Side chain changes in a minibinder against a bacterial FAD-binding protein

The starting design is a 65-residue minibinder with four helices, modelled against a bacterial FAD-binding FR-type domain-containing protein.

Target sequence: MAQTIQLLMSTPVTHDTKRLVFTRPDDFDFTPGQGVELAIDLPEWRDEKRPFTPTSLRSDRVLEFTIKGYADHDGMTKKLHTLQPGATLTISEPFGTIAYRGPGVFVAGGAGITPFIAILRELAQAGTIARHSLIFSNKTPANIICQQELMAYLGERCCFTCTGESAPGLASRRVDEKFLAEKISDFGQNFYVCGPPGFTEAVMAALESLGADPQHLVFEE

Starting design: MSVLLEVLEMWADPEFYYDLRRDFEAYDTNGSGTISREQLKKIVDKYFMLYTVEEIEAEYERALR

Predicted structure:
């Protein structure tokens, strides 16, 4: 059942990514890591639904999304980036199966970080962020969503790697079995994997090859 | 479905699937399931936060075998 939400605030996060804050329906209930479908509630946009993950806390009275837009493309996210406060969207019921199950390693590719942002924010608020680490892969440093915030939560337990561009302080390698073997010493912990389907399949296969228990591999279905 | 489009969706973030398909279909005017390398590069530069066009081409070649 789709509901209506209203834009309250839109602020830049990077050169092409904005934080969008909306009203939250009273009966809207979600678990960090779940996604929704959003559509702009205008005649020409109502059928252009896109999946996004709330990055706000479940205790927040608002819903927040972190959304990349494209300046040279007349698509939904460009339109979304130009909306003014008061604009109306439709929101689906939450979906997805990434569920937090305890301390472990988050392995994210690209926009796959967004379900982990919500989870990590909740862990930080609760003071239980210790014994968590993050491997976050992107093409370039400019693609790294929430880099400073993630470093503030995790410190040296954050590993950023960029495959298409070298940068000081960042690894420059694809997340493969060899890379994971170098970065992880305990394959008995939980592993949370999110990104494109090919990324998820490759990382999960690599973790299993390194001795991870399939029951401790948590991914978005 | 085109092998190339399947590869693009396998390696792109799901939030971009609709816009990616729209651009691909606009480029693939004759429905052949193929586009030029210049058009592919535009799609990869726009929608792929994780992979380069060279990496996507490698996955496409692998999928064709």
């Amino acid at each position: 059942m789709a509901q209506t939400i209203q834009l309250l605030m839109s602020t830049p996060v990077t050169h092409d990514t904005k934080r969008l804050v909306f009203t939250r329906p009273d009966d809207f209930d979600f678990t960090p890591g779940q996604g929704v479908e959003l559509a702009i509630d205008l005649p020409e946009w109502r059928d252009e639904k896109r999946p996004f993950t709330p990055t706000s806390l479940r205790s927040d009275r608002v819903l927040e999304f972190t959304i990349k837009g494209y300046a040279d493309h007349d698509g939904m996210t460009k339109k979304l980036h130009t909306l003014q406060p008061g604009a109306t969207l439709t929101i689906s019921e939450p979906f997805g199966t990434i569920a937090y199950r305890g301390p472990g390693v988050f392995v994210a590719g690209g926009a796959g970080i967004t379900p982990f942002i919500a989870i990590l924010r909740e862990l930080a608020q609760a003071g239980t962020i210790a014994r968590h680490s993050l491997i976050f892969s992107n093409k370039t440093p400019a693609n790294i969503i929430c880099q400073q915030e993630l470093m503030a939560y995790l410190g040296e337990r954050c590993c950023f790697t960029c495959t298409g561009e070298s940068a000081p302080g960042l690894a420059s390698r694809r997340v493969d079995e060899k890379f994971l073997a170098e970065k992880i010493s305990d394959f008995g912990q939980n592993f949370y994997v999110c990104g494109p389907p090919g990324f998820t399949e490759a990382v999960m296969a690599a973790l299993e090859s390194l001795g991870a228990d399939p029951q401790h591999l948590v991914f978005e279905e | 479905m085109s092998v190339l489009l399947e590869v693009l969706e396998m390696w792109a973030d799901p939030e971009f699937y609709y816009d990616l398909r729209r651009d691909f279909e606009a480029y693939d005017t004759n429905g052949s399931g193929t586009i030029s390398r210049e058009q592919l590069k535009k799609i990869v530069d726009k929608y792929f936060m994780l992979y380069t066009v060279e990496e996507i081409e490698a996955e496409y070649e692998r999928a064709l075998r």

The binder's first helix rests on target P197 and G198, and its second lies along target R50, F52, Y70 and H73. A binder loop carrying M49 and L50 sits against target G109 to A111 and S137 to K139, while the fourth helix forms salt bridges with target R174.

All structures here, and all judgments of how a change affects binding, are computed rather than measured. Each round alters the template, meaning the best binder so far.

Round 1. Binder M49 contacts target K68, G110, A111 and I145, and shares a backbone hydrogen bond with target K139. Does M49V strengthen or weaken the complex?

Prediction: It weakens it. No reliable pose emerges, but short, branched valine may lack methionine's reach.

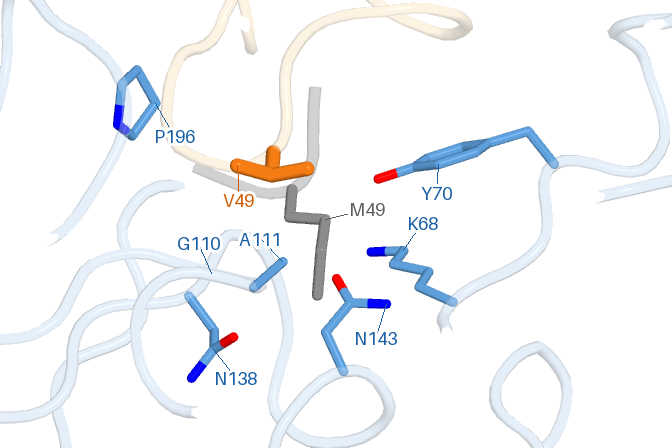
M49V near target K68, G110 and A111, with the old side chain gray, the new one orange and target residues blue. Only one of the repeated predictions is pictured each time, with dashes for its possible hydrogen bonds; some don't hold up in repeat predictions, and the text doesn't count them.

Round 2. M49Y puts an aromatic ring in place of the same methionine, beside target G110 and A111. Does it leave binding intact?

Prediction: No, it impairs binding. The variant cannot be placed with confidence. A rigid ring may fit poorly where a flexible chain lay.

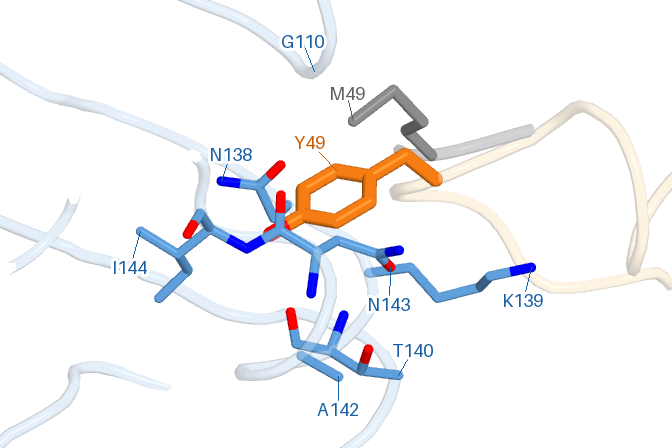
M49Y overlaid on the template's pose, near target G110, K139 and N143.

Round 3. Binder D45, in the third helix, only grazes target K139. What is the verdict on D45K?

Prediction: Detrimental. The new contacts are uncertain, though a positive charge near target K139 could plausibly cause repulsion.

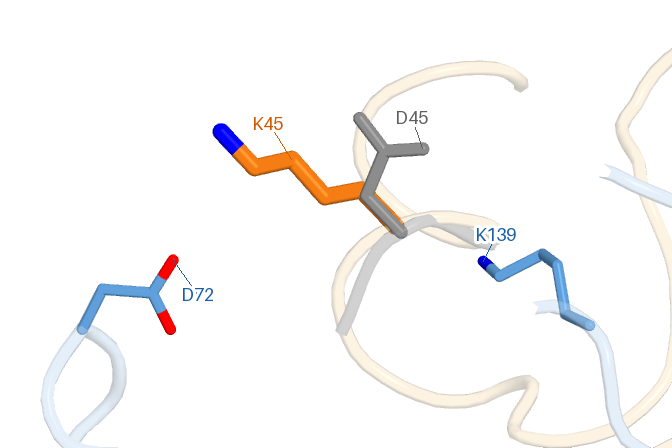
D45K with target D72 and K139.

Round 4. M49K puts a charged chain where methionine meets target K68, A111 and I145. Would swapping the template for this variant improve the binder?

Prediction: No, a setback. There is no dependable pose. Lysine is long and flexible like methionine, but its charge may be unwelcome near target K68 and K139.

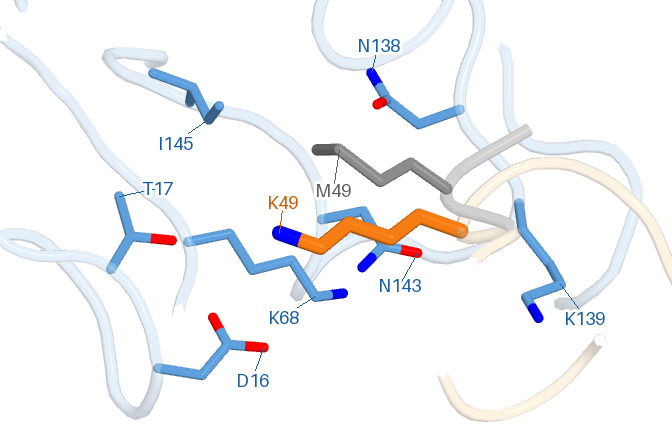
M49K overlaid on the template's pose, near target K68, K139 and I145.

Round 5. Binder loop residue F48 hydrogen-bonds to target K139 through its backbone. Should F48D be considered a downgrade?

Prediction: No, an upgrade, and F48D enters the template. D48 forms a salt bridge with target K68, hydrogen-bonds to N143 and touches K139. Binder D45 gains a salt bridge with target K139, while binder M49 loses contact with target K68, G110 and A111. Pairing acids with these lysines apparently outweighs both that loss and the nearby negative charge of target D16.

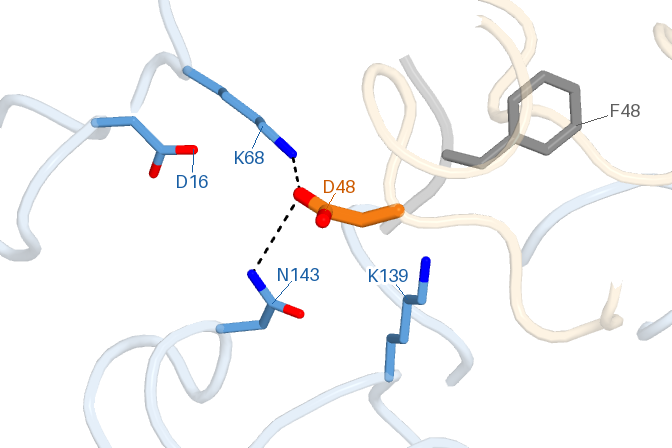
F48D among target D16, K68, K139 and N143.

Round 6. Binder D13, in the loop after the first helix, touches target A111 and hydrogen-bonds to its backbone. Suppose D13N is introduced. What happens to binding?

Prediction: It probably weakens. N13 merely brushes target Y70, and contacts shift along the binder's second helix. The likely cost is giving up the hold on target A111 with little in its place.

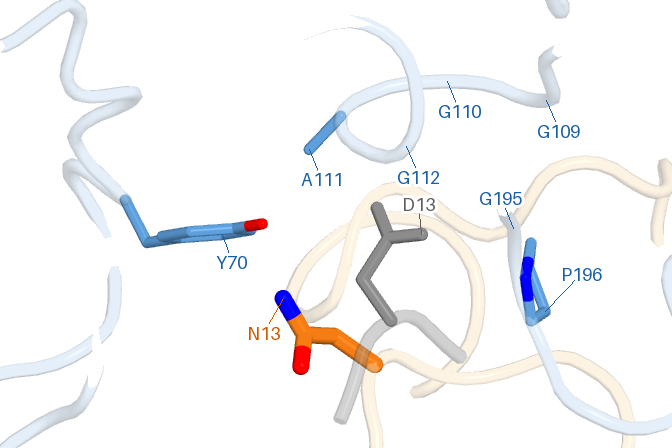
D13N with target Y70, G110 and A111.

Round 7. Binder L50 nestles against target G109, N138 and F199, and its backbone hydrogen-bonds to target T163. Does L50K strengthen or weaken the complex?

Prediction: It weakens it greatly. No trustworthy pose results. Burying a charge beside the ring of target F199 is probably costly.

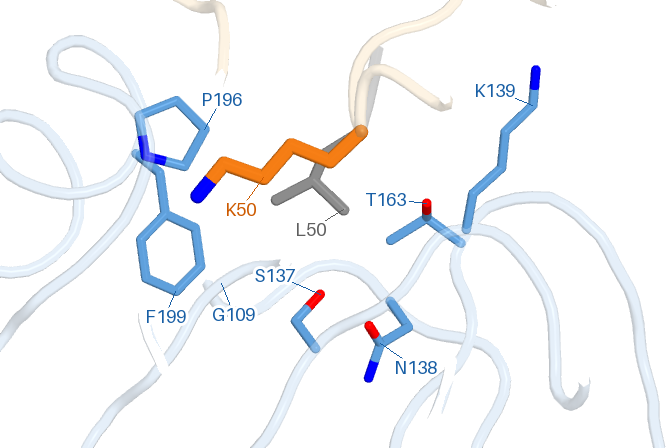
L50K overlaid on the template's pose, near target G109, N138 and F199.

Round 8. Binder Y18, in the second helix, leans on target R50. Does Y18W leave binding intact?

Prediction: Yes, and it improves it, so Y18W is carried forward. W18 keeps target R50 and also reaches D74 and G75, while binder D19 gains contact with target Y70 and a hydrogen bond to H73. The larger ring system seems to cover more of this target loop.

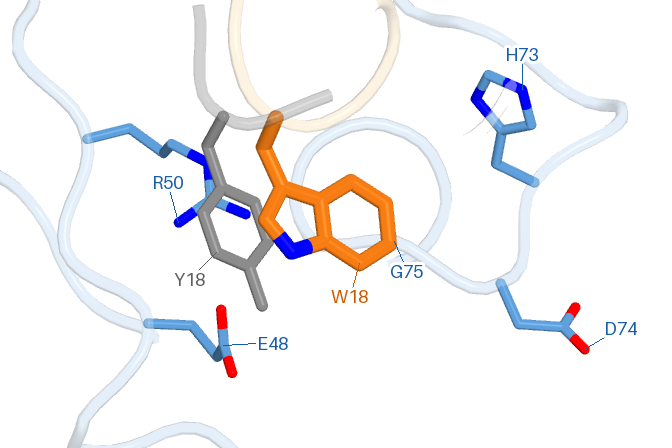
Y18W beside target R50, D74 and G75.

Round 9. Binder Y47, in the third helix, lies against target Y70. What is the verdict on Y47E?

Prediction: Detrimental. E47 still touches target Y70 and even adds a hydrogen bond to it, so the contacts do not readily explain the result. Ring-to-ring packing may be worth more here.

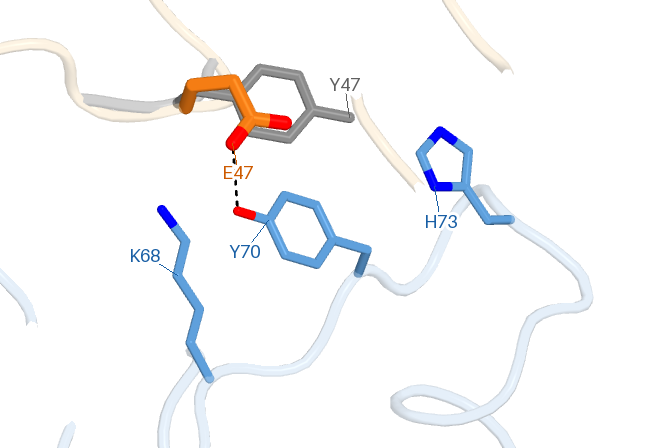
Y47E with target K68, Y70 and H73.

Round 10. In the current template, binder M49 only skims target K139. Would adopting M49Q improve the binder?

Prediction: No, a large setback. The variant has no reliable pose, and methionine's faint contact cannot explain so large a drop. A flexible, nonpolar chain may help this loop settle.

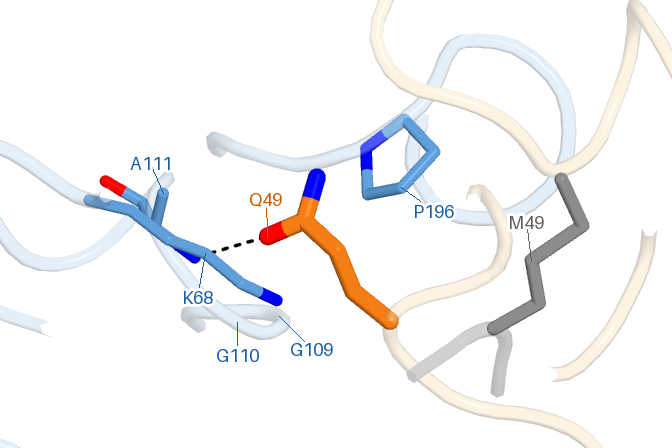
M49Q near target K68, G110 and A111.

Round 11. Binder D19, in the second helix, touches target Y70 and H73 and hydrogen-bonds to the latter. Is D19S a downgrade from the template?

Prediction: Yes, a severe downgrade. Its placement is uncertain, but serine may be too short to maintain those contacts, and it lacks aspartate's charge.

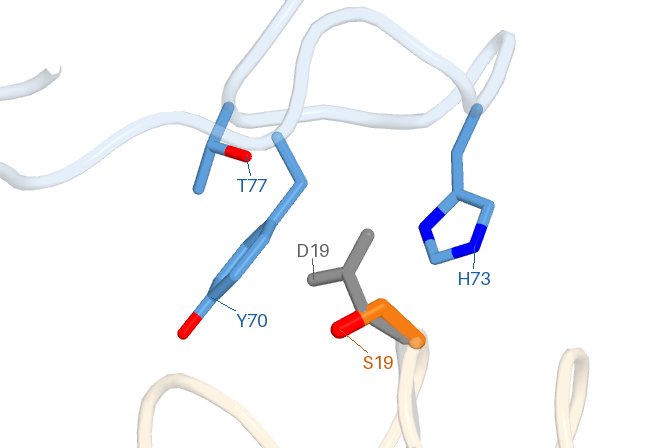
D19S overlaid on the template's pose, near target Y70, H73 and T77.

Round 12. Binder D13 still touches target A111 and hydrogen-bonds to its backbone. Suppose D13M is introduced. What happens to binding?

Prediction: It likely improves, and D13M joins the template. M13 loses the hydrogen bond but stays against target A111 and extends to G195 and P196. Nonpolar packing apparently more than repays the loss, a compensation that asparagine does not offer.

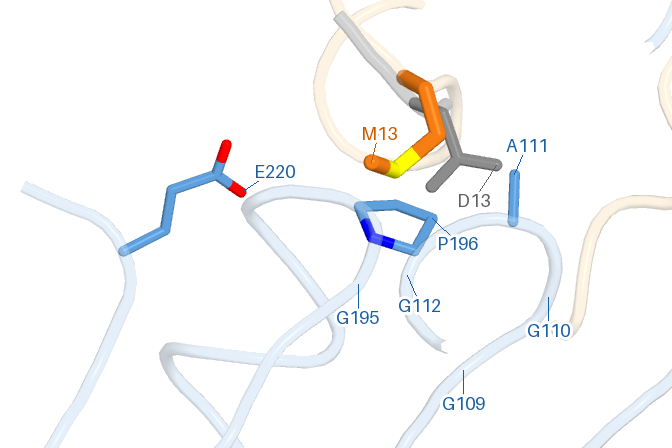
D13M beside target A111, G195 and P196.

Round 13. Binder E55, in the fourth helix, forms a salt bridge with target R174. Does E55Q strengthen or weaken the complex?

Prediction: It weakens it sharply. Q55 hydrogen-bonds to the backbone of target T163 instead, and other contacts rearrange. Because glutamine is about the size of glutamate, the lost charge pairing is the likeliest cause.

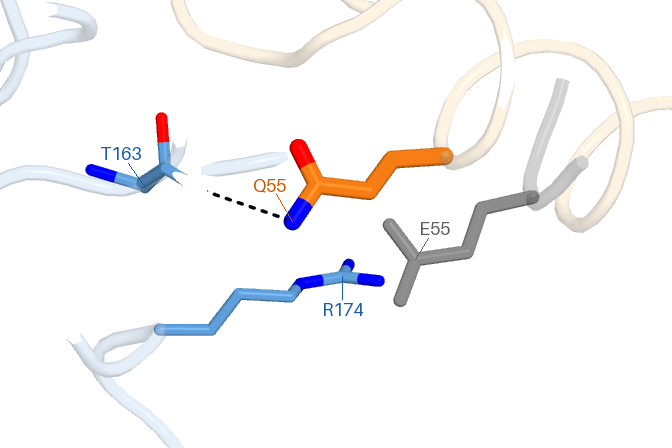
E55Q with target T163 and R174.

Round 14. Binder M10, in the first helix, rests on target P197 and G198 and shares a backbone hydrogen bond with G198. Does M10L leave binding intact?

Prediction: Yes, essentially untouched, and the template keeps M10. L10 loses the packing but retains the backbone bond, which suggests that this bond matters more.

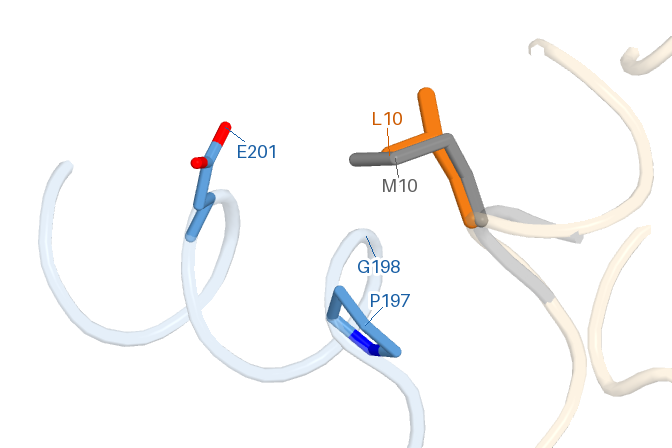
M10L near target P197, G198 and E201.

Round 15. Binder F16, in the second helix, contacts target K68, Y70 and T77. What is the verdict on F16A?

Prediction: Beneficial, and F16A is kept. A16 touches only target Y70, but binder W18 gains target H73, and binder K46 moves from target Y70 to D72. Removing the bulky ring may let its neighbours sit better against this loop.

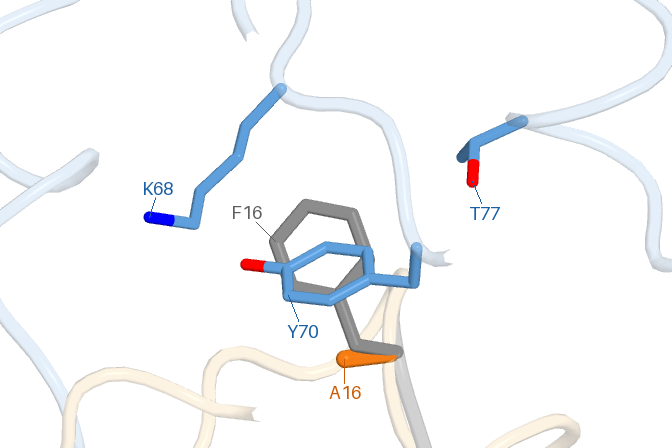
F16A with target K68, Y70 and T77.

Round 16. Binder loop residue Y51 lies against target R174 and hydrogen-bonds to it. Would swapping the template for the Y51V variant improve the binder?

Prediction: Yes, an improvement, and it becomes the template. V51 hardly reaches target R174, and binder L50 loses its backbone bond to target T163. These contacts do not account for the gain.

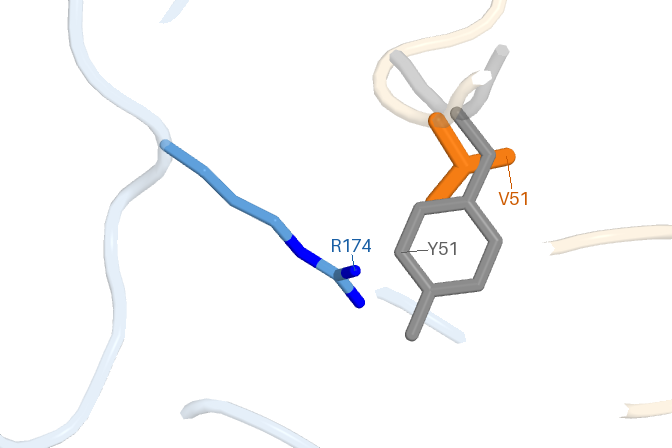
Y51V beside target R174.

Round 17. Binder L50 now sits against target G109, S137, N138 and F199. Should L50E be considered a downgrade?

Prediction: Yes, a major downgrade, and L50 stays. E50 hydrogen-bonds to target S137, T163 and the backbone of N138, but both it and binder W11 lose contact with target F199. Together with L50K, this suggests that the site prefers a nonpolar side chain to either charge.

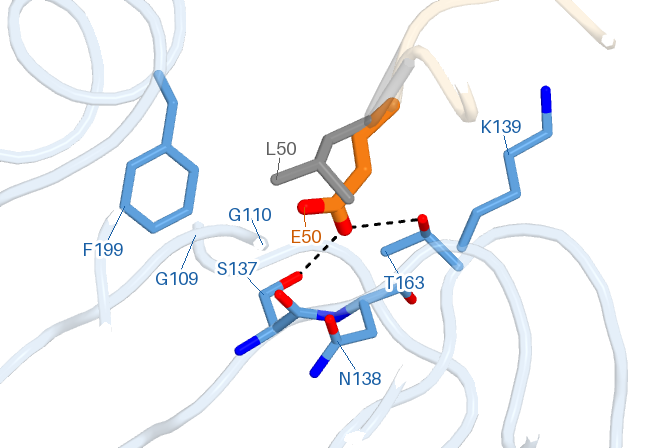
L50E among target S137, N138, T163 and F199.

The best design overall is the round 16 variant, which carries D13M, F16A, Y18W, F48D and Y51V. It is predicted to bind far better than the start, and its interface is modelled with confidence.

Final design: MSVLLEVLEMWAMPEAYWDLRRDFEAYDTNGSGTISREQLKKIVDKYDMLVTVEEIEAEYERALR

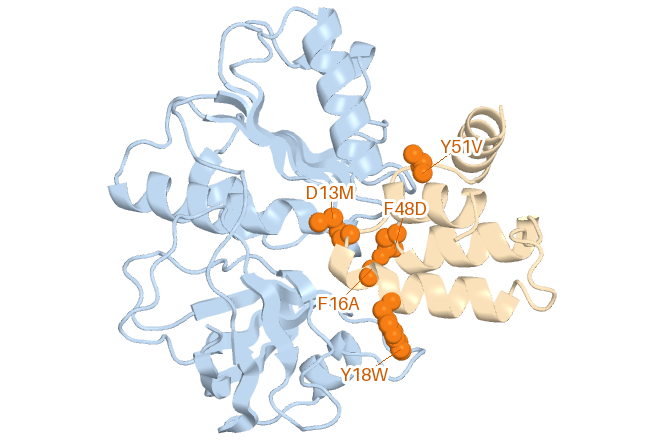
The final complex, with the target pale blue, the binder pale orange and side chains that differ from the start as orange spheres.

Against this target, the predictions favor nonpolar anchors flanked by well-placed acids. The anchors are binder L50 against target G109 and F199, binder M13 against target A111, G195 and P196, and binder W18 across target R50 and H73 to G75. Among the acids, binder D48 pairs with target K68, binder D45 with target K139, and binder E55 with target R174.

The predictions also favor keeping binder D19 and Y47 beside target Y70, and retaining binder M49 despite its sparse contacts. Smaller side chains suit binder positions 16 and 51, while position 10 accepts methionine or leucine. The binder changes to avoid are a charge of either sign at 50, neutral glutamine at 55, serine at 19, lysine at 45, glutamate at 47, asparagine at 13, and valine, tyrosine, lysine or glutamine at 49.